# Recognizing a strand edge on a hemolysin-type calcium-binding protein

The edge of a β-sheet offers backbone hydrogen-bond donors and acceptors, but water can satisfy them too. A binder must pair with these groups while fitting the greasy side chains and acidic loops around them. That is the problem posed by this site on a hemolysin-type calcium-binding protein from Roseinatronobacter monicus.

Target sequence: MGGAGDDTLVGAALDDSGQDRSGANFLNGGAGDDLLIAGQGDTLSGGEGADQFALGDWLAGGAPALIVDYSPEVDQIVLHYDPDRLTQPEVSVTFDATQPDTADIRVNGQIIAHVANASGLTADAIAVVAGYPEAIAAE

Starting design, a 75-residue minibinder: RSHRTIIRLGGVTFIFGDDAMRRNPERFLRRLRRMASALRREIDSGRLDPATRELYENALAALEEFIRRFVAANQ

Predicted complex (target, then binder):
């Protein structure tokens, strides 16, 4: 049960400097409670269940990831950062008038993700965590 | 822990969770089309920088080709 439906999907492939150098990927969690770790330019769908979208400072400087089906009732967006490189990330969420339902997530002013159908999303809804997810953590 | 399906098409990698394609092909297809629609909306918004727009356009083309193949393989 748990292992069959609950997946960890990794779109980021970090180089030695902590930068994501993978090409764009499509991550689709499907059923179950999934962890989706975004890479630059990735398109993510959690699907059914309570999913976690892991974003991070490794996304800065590249094309933003696109989350297509965030469900605020059950899903969680988490921003990870490397405390050895960044002491306190400043997270903001803004909306462009041309896309009023799409949230733009920024860290220190740099856009890292678009979240479709996320009107009402605020920075308070984004958990900020020092350290990277285990699947991509160095060492 | 990982029963992921990984497919490369058009320079883009598709990573799917456990048995999503086989368990419910119609729901899987609807989800792919939703992803395509979201990408198309962002591309057409006029607000993306040129590099991001090009990357999203390439990704959408790969996704549309994947959808075509998936439909053909499932009737």
């Amino acid at each position: 049960m748990g292992g069959a439906g609950d997946d960890t999907l990794v779109g980021a492939a970090l180089d030695d400097s902590g930068q994501d150098r993978s090409g764009a990927n499509f991550l689709n969690g499907g059923a179950g409670d999934d962890l989706l770790i975004a890479g630059q330019g990735d398109t993510l769908s959690g699907g059914e269940g309570a999913d976690q979208f892991a974003l991070g400072d490794w996304l800065a400087g590249g094309a933003p990831a696109l989350i297509v089906d965030y469900s605020p009732e059950v899903d969680q967006i988490v921003l990870h950062y490397d405390p050895d490189r960044l002491t306190q990330p400043e997270v903001s969420v803004t909306f462009d008038a041309t896309q009023p339902d799409t949230a733009d997530i920024r860290v220190n002013g740099q856009i890292i993700a678009h979240v479709a159908n996320a009107s009402g999303l605020t920075a308070d809804a984004i958990a900020v965590v020092a350290g990277y997810p285990e699947a991509i953590a160095a060492e | 822990r990982s029963h992921r399906t990984i497919i490369r098409l058009g320079g883009v990698t598709f990573i799917f969770g456990d048995d999503a394609m086989r368990r419910n092909p119609e729901r899987f297809l609807r989800r792919l089309r939703r992803m395509a629609s979201a990408l198309r909306r962002e591309i057409d918004s006029g607000r993306l920088d040129p590099a991001t727009r090009e990357l999203y356009e390439n990704a959408l083309a790969a996704l549309e080709e994947f959808i075509r193949r998936f439909v053909a393989a499932n009737q």

The binder's second strand pairs with the backbone of target Phe26 and Asn28. Its two helices cover the neighboring surface, including target Phe26, Leu66 and Val68, and the loop between them reaches target Asp104 and His114. Every structure and binding effect described here is a computed prediction rather than a measurement. Each candidate is made from, and compared with, the working design, the best one up to that point.

## The strand exit and the end of the first helix

The first candidate changes binder Asp18 to Glu, which is predicted to be tolerated, with no real gain. Asp18, in the loop after the paired strand, rests on target Ala4 and hydrogen-bonds through its backbone to target Asp7. The longer Glu only grazes Asp7, suggesting that these contacts contribute little. Asp18 stays.

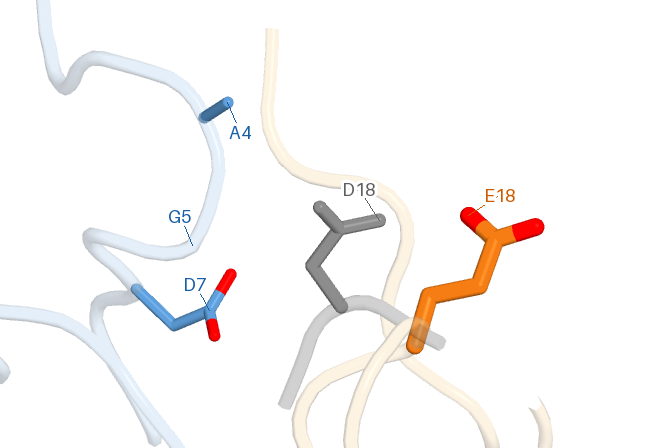
Binder Asp18 to Glu near target Ala4, Gly5 and Asp7, with the old side chain gray, the new one orange and target residues blue. In every panel, a dashed line is a polar contact in that particular model; the text follows the consensus of the predictions, so the two can differ.

Changing binder Glu42 to Gln together with Leu48 to Arg is predicted to destabilize the complex greatly. In the first helix, Gln42 keeps the contact with target Leu66 and adds target His114 and a hydrogen bond to target Gln99. In the loop, Arg48 finds no lasting partner where Leu brushed His114. Binder Arg41 also loses a hydrogen bond to Gln99, while binder Arg47 and Tyr56 lose packing on Gln99 and His114, respectively. The substitutions cannot be judged separately, and neither is kept.

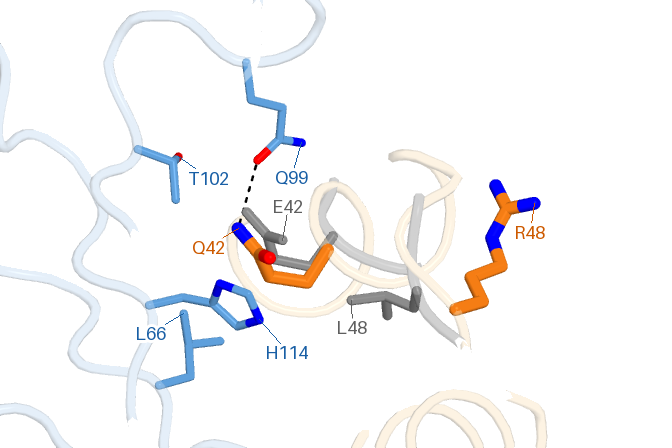
Binder Glu42 to Gln and Leu48 to Arg, with target Leu66, Gln99, Thr102 and His114.

With binder Arg41 changed to Asn, the candidate comes out ahead in the prediction. This first-helix residue hydrogen-bonds to target Gln99 through both backbone and side chain, and Asn retains only the backbone bond. The contacts do not explain the gain, though a long, flexible Arg may cost more to immobilize than its bond repays. Asn41 enters the working design.

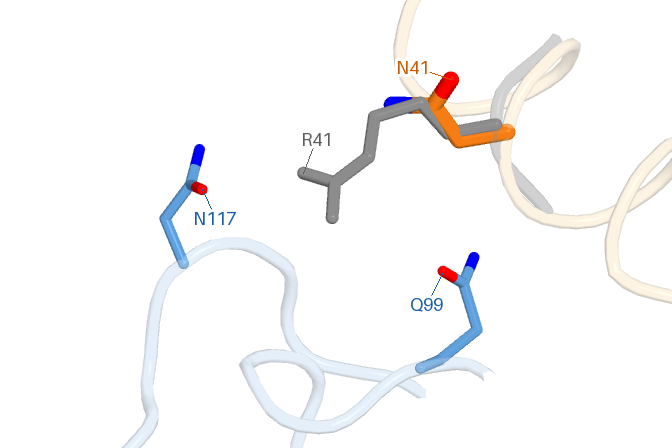
Binder Arg41 to Asn beside target Gln99 and Asn117.

## The aromatic side chains and the loop between the helices

Binder Phe14 to Leu, combined with Tyr56 to Phe, is expected to give a much weaker binder. Leu14 still meets target Phe26 from the paired strand. In the second helix, removing the Tyr56 hydroxyl eliminates a hydrogen bond to the backbone of target Pro64, and the ring trades target His114 for target Gly41, which binder Leu55 no longer touches. A new hydrogen bond from binder Glu42 to His114 does not compensate. Either a smaller side chain at 14 or a lost polar anchor at 56 could be responsible, and both original residues remain.

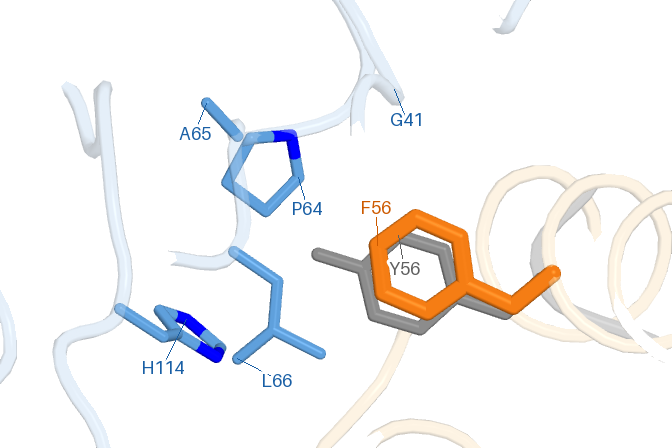
Binder Tyr56 to Phe among target Gly41, Pro64, Ala65, Leu66 and His114.

The pairing of binder Ser45 to Pro with Arg47 to Ser falls far behind in the prediction. Ser45 ends the first helix against target Gln99, while Arg47 lies along target Asp96 and Gln99, hydrogen-bonds to His114 and forms a salt bridge with Asp104. The candidate cannot be placed reliably on the target. Proline may distort the helix end, and Ser cannot supply Arg's charge or reach, but their shares are unknown. The pair is dropped.

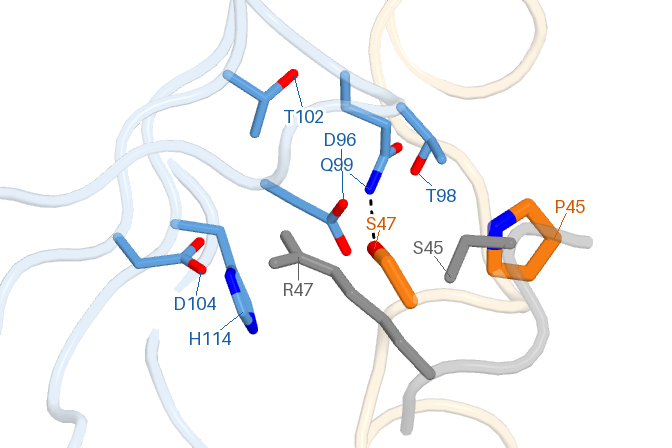
Binder Ser45 to Pro and Arg47 to Ser, with target Asp96, Gln99, Asp104 and His114.

## The strands and their flanks

Binder Ser2 to Asn leaves the predicted stability essentially unchanged. Near the binder's N-terminus, Ser has no persistent partner, and Asn only skims target Thr8. One small polar residue seems as good as the other here, and Ser2 is retained.

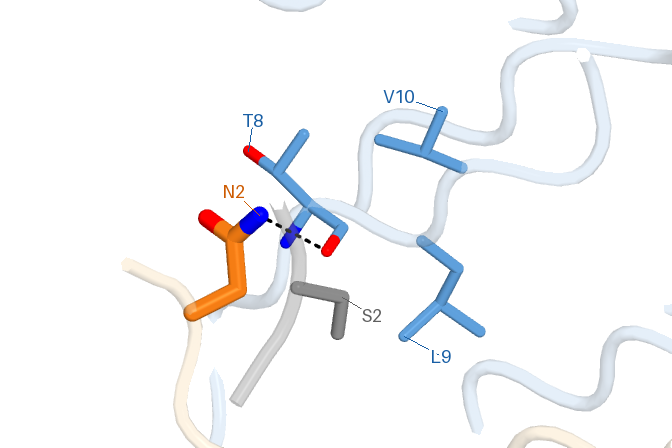
Binder Ser2 to Asn beside target Thr8, Leu9 and Val10.

Binder Phe14 to Tyr is predicted to be severely damaging. Both rings pack against target Phe26, so the contacts alone do not account for the loss. One possibility is that the added hydroxyl sits in a tight, nonpolar space with no hydrogen-bond partner. Phe14 stays.

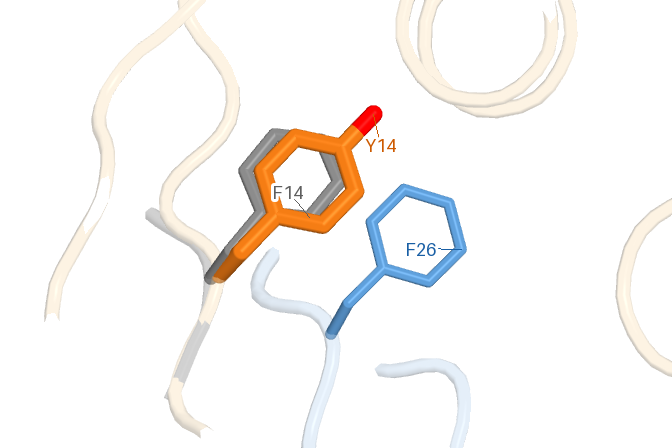
Binder Phe14 to Tyr against target Phe26.

A candidate carrying binder Val12 to Leu and Thr52 to Trp is expected to bind far more weakly. Val12 touches target Phe26 from the paired strand, and Thr52 touches target Ala63 from the second helix. With both enlarged, no dependable binding position emerges. Crowding is plausible at either site, particularly with the bulky indole, and neither substitution is adopted.

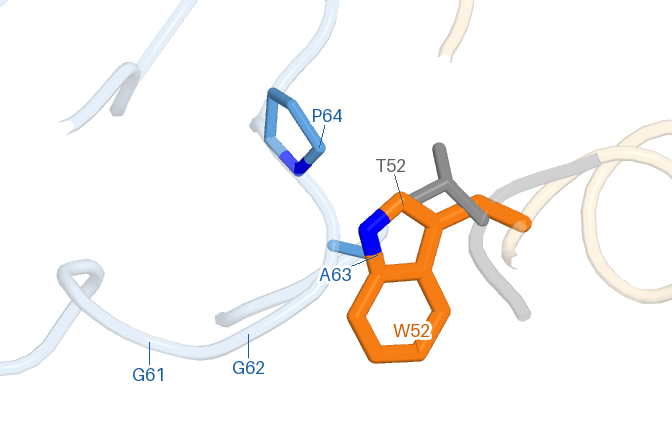
Binder Thr52 to Trp near target Gly61, Gly62, Ala63 and Pro64.

Changing binder Ala38 to Arg is predicted to destabilize the complex strongly. Ala38 presents a methyl group from the first helix to target Val68. Arg keeps that contact and adds a hydrogen bond to the Val68 backbone, but binder Met35 loses its packing on target Leu44 and Val68. The larger residue appears to buy a polar bond at the expense of its neighbor's hydrophobic fit, so Ala38 remains.

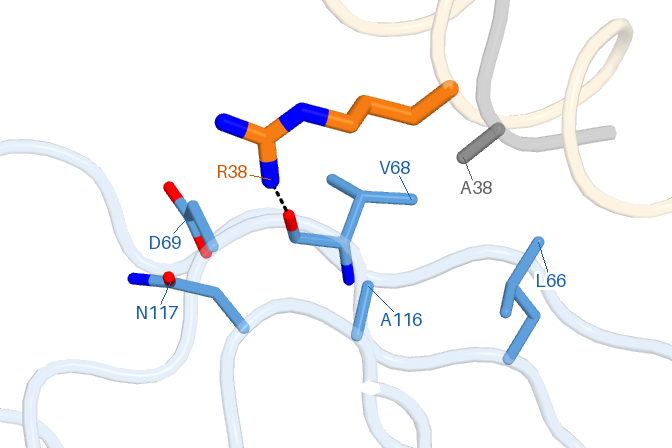
Binder Ala38 to Arg, with target Leu66, Val68, Asp69, Ala116 and Asn117.

Binder Phe14 to Pro also comes out far behind in the prediction. The ring that lay against target Phe26 is gone, and the complex has no well-defined arrangement. Proline lacks a backbone NH and fits poorly within a β-strand, so it probably disturbs the segment that pairs with the target. The working design is unchanged.

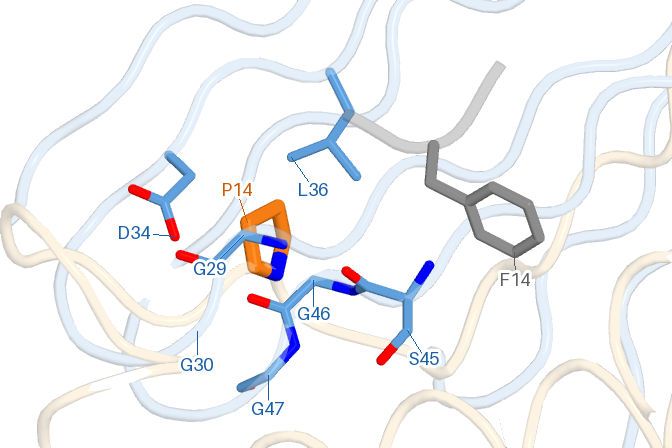
Binder Phe14 to Pro, laid onto the earlier design's pose, with target Gly29, Gly30, Leu36 and Ser45 among the residues drawn.

## The first helix and the rim around it

For binder Leu48 to Tyr, the prediction is a much weaker binder. The ring packs on target His114, which Leu hardly reaches, and binder Glu42 gains a hydrogen bond to target Thr102. However, binder Met35 leaves target Leu44 and Val68, and binder Thr52 leaves target Ala63. A local gain in this loop seems to shift both helices, and Leu48 is kept.

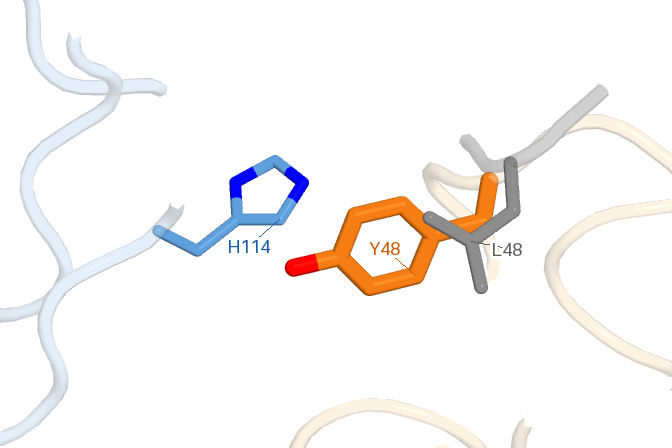
Binder Leu48 to Tyr beside target His114.

Shortening binder Glu42 to Asp is predicted to be highly damaging. In the working design, Glu42 packs on target Leu66 and His114 and hydrogen-bonds to Gln99, whereas the Asp candidate has no trustworthy docked structure. Losing a methylene probably reduces the reach and draws the charge toward the nonpolar contact. Asp also favors helices less. It is not adopted.

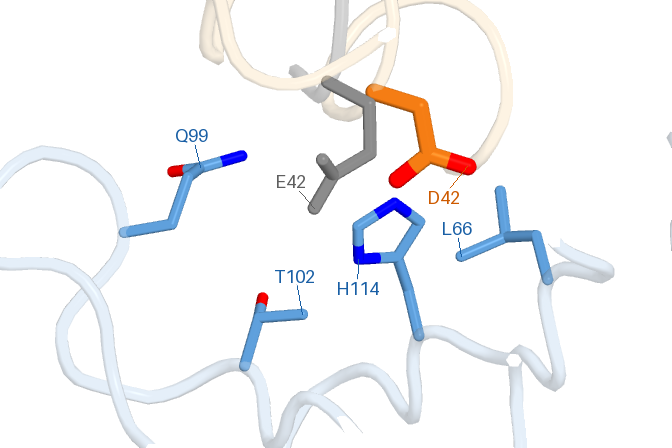
Binder Glu42 to Asp, laid onto the earlier design's pose, with target Leu66, Gln99, Thr102 and His114.

Binder Arg31 to His comes out behind in the prediction. Here Arg31 extends from the first helix over target Gly47 to a salt bridge with target Asp69. His makes only a glancing contact with target Asn28, and binder Met35 again loses target Leu44 and Val68. The ring may give up Arg's interactions without supplying a useful replacement, and it is set aside.

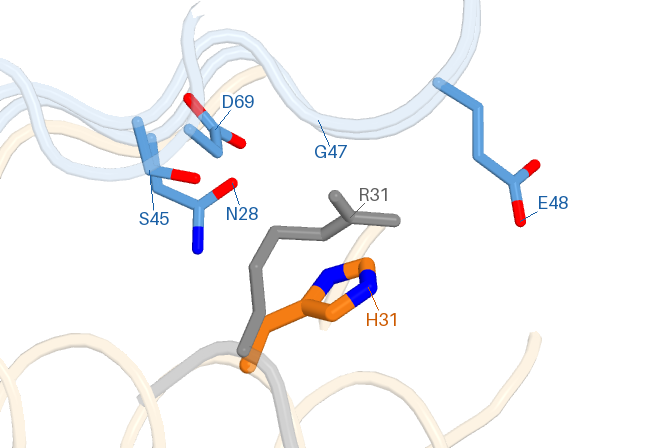
Binder Arg31 to His among target Asn28, Ser45, Gly47, Glu48 and Asp69.

Binder Glu42 to Met is predicted to stabilize the complex. Met keeps the packing on target Leu66 and His114 but gives up the hydrogen bond to Gln99. Binder Arg47 now hydrogen-bonds to Gln99 instead of packing on it, and releases His114. Together with the Asp result, this suggests that position 42 benefits from length and nonpolar surface, which Met supplies without a charge to desolvate. Met42 is carried forward.

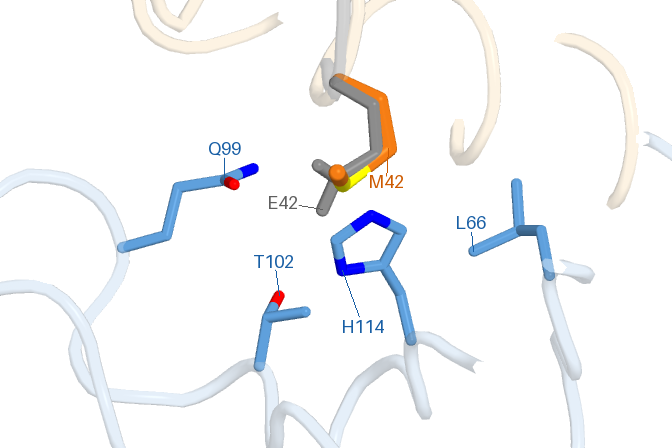
Binder Glu42 to Met, with target Leu66, Gln99, Thr102 and His114.

Introducing binder Gly11 to Glu along with Arg31 to Glu is predicted to be advantageous. Gly11, in the turn before the paired strand, has no regular partner, and Glu there just reaches target Ala24. Arg31, now lying across target Asn28, Ser45 and Gly47, gives way to a Glu that hydrogen-bonds to Asn28. Binder Arg34 gains packing on target Val68, and binder Asp18 gains contact with target Gly5 and a backbone hydrogen bond to Asp7. Position 31 evidently does not require a positive charge, although neither substitution can be credited alone. Both join the working design.

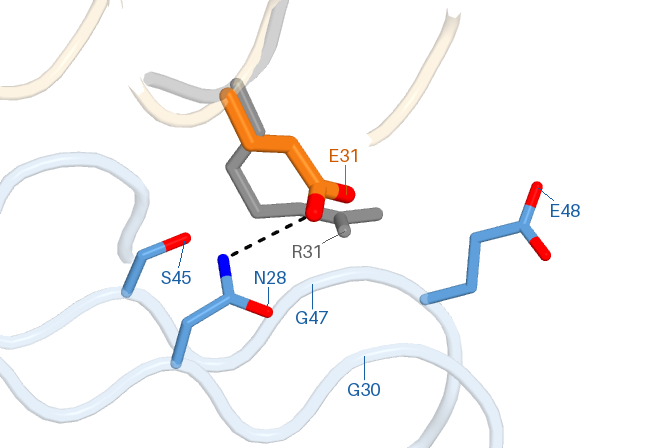
Binder Arg31 to Glu among target Asn28, Gly30, Ser45, Gly47 and Glu48.

## The margins of the interface

In this new background, binder Ser2 to Asn is predicted to be neutral. Ser2 now rests against target Asp7. Asn loses that contact, and binder Arg4 loses its hydrogen bond to the backbone of target Thr8. These peripheral interactions appear dispensable, but nothing is gained and Ser2 stays.

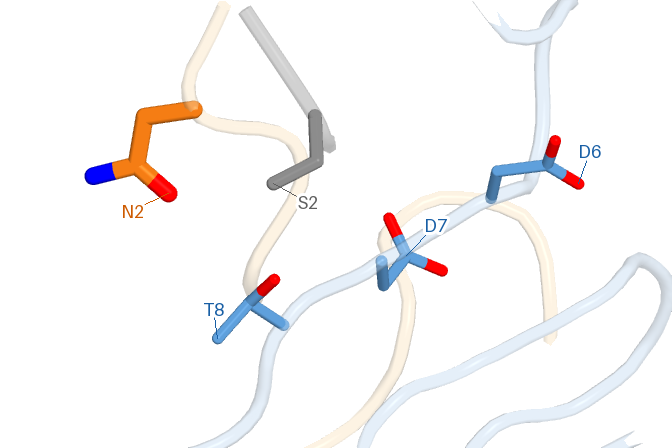
Binder Ser2 to Asn near target Asp6, Asp7 and Thr8.

Binder Phe28 to Tyr is expected to make a weaker binder. Either ring packs from the first helix onto target Asn28, but with Tyr, binder Asp18 loses contact with target Gly5. The hydroxyl gains no bond to the target and may nudge the nearby loop, though the contacts offer only a partial explanation. Phe28 is retained.

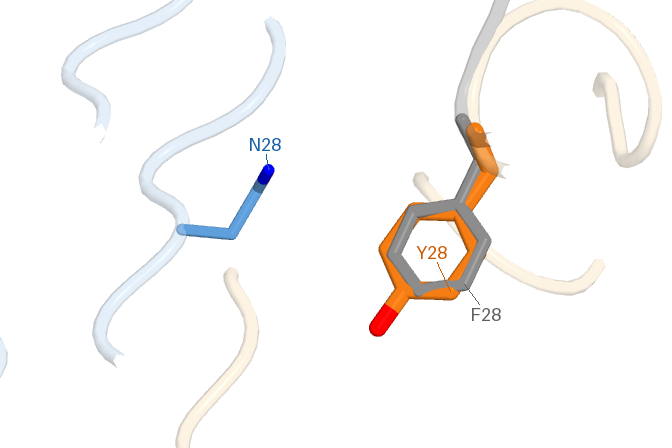
Binder Phe28 to Tyr against target Asn28.

Trimming binder Leu55 to Val is predicted to be tolerated, without benefit. From the second helix, Leu spans target Ala24, Gly41 and Ala63, while Val reaches only Ala63. The extra coverage of these small residues apparently adds little. The working design keeps Leu55.

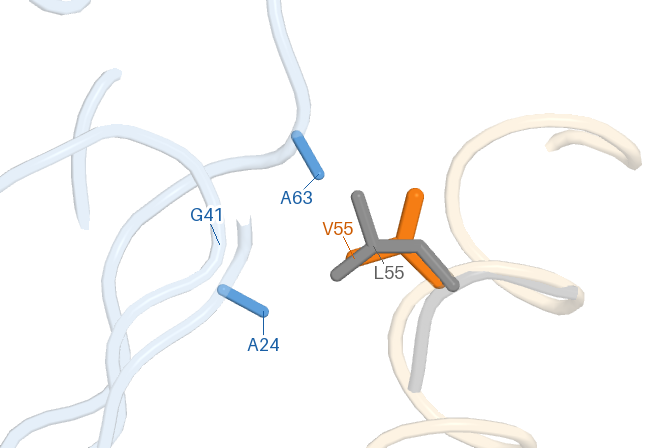
Binder Leu55 to Val, with target Ala24, Gly41 and Ala63.

Combining binder Ser2 to Asn with Asp18 to Glu comes out level in the prediction. Asn2 loses contact with target Asp7. Glu18 exchanges packing on target Gly5 for a hydrogen bond to its backbone and keeps the backbone bond to Asp7, whose negative charge remains close to its own. The result echoes each substitution alone, and neither is carried forward.

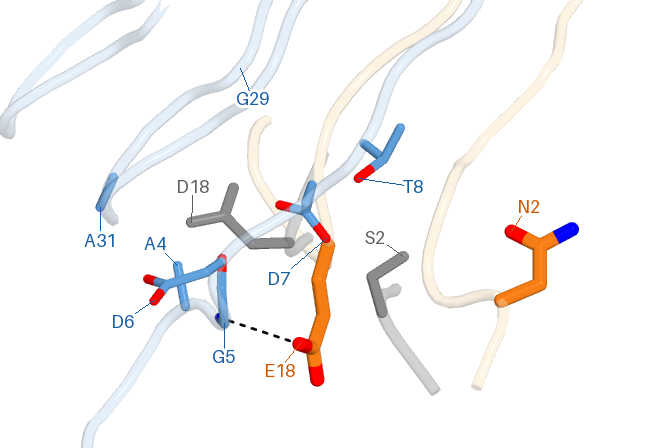
Binder Ser2 to Asn and Asp18 to Glu, with target Ala4, Gly5, Asp6, Asp7 and Thr8.

## What the site asks of a binder

The best design overall carries Gly11 to Glu, Arg31 to Glu, Arg41 to Asn and Glu42 to Met. It is expected to be a much stronger binder than the starting design, and its interface is predicted with confidence.

Final sequence: RSHRTIIRLGEVTFIFGDDAMRRNPERFLRELRRMASALRNMIDSGRLDPATRELYENALAALEEFIRRFVAANQ

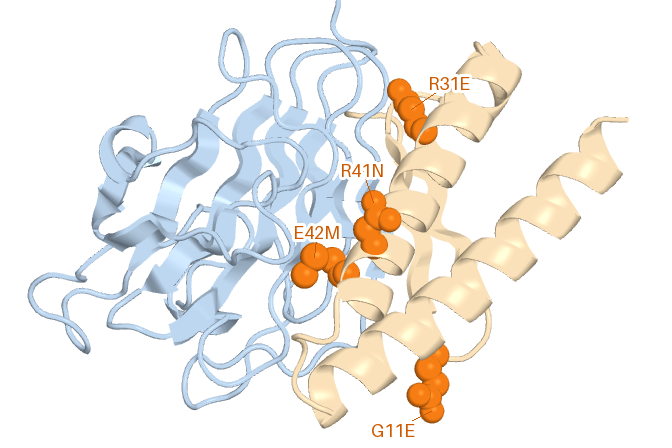
The whole final complex, with the target pale blue, the binder pale orange and side chains that differ from the start as orange spheres.

The predictions favor an unbroken binder strand whose residues 13, 15 and 17 pair with the backbone of target Phe26 and Asn28. Binder Val12, Phe14, Met35, Leu39, Ala59 and Leu63 give target Phe26 a nonpolar surround. Phe is preferred to Tyr at binder positions 14 and 28. Along the first helix, the favored pattern is a small residue at 38, Asn rather than Arg at 41, and a long, uncharged Met at 42 against target Leu66 and His114.

The favored design also holds polar links from binder Glu31 to target Asn28, binder Arg47 to target Asp104, and binder Tyr56 to the backbone of target Pro64. Evidence for these comes only from paired substitutions. Binder positions 2, 18 and 55 accept the conservative changes tried.

The predictions disfavor proline in the paired strand, a short acid at 42, His at 31, and larger residues at 38 or 48. Above all, they warn against adding a contact that disturbs existing packing, especially that of binder Met35 on target Leu44 and Val68.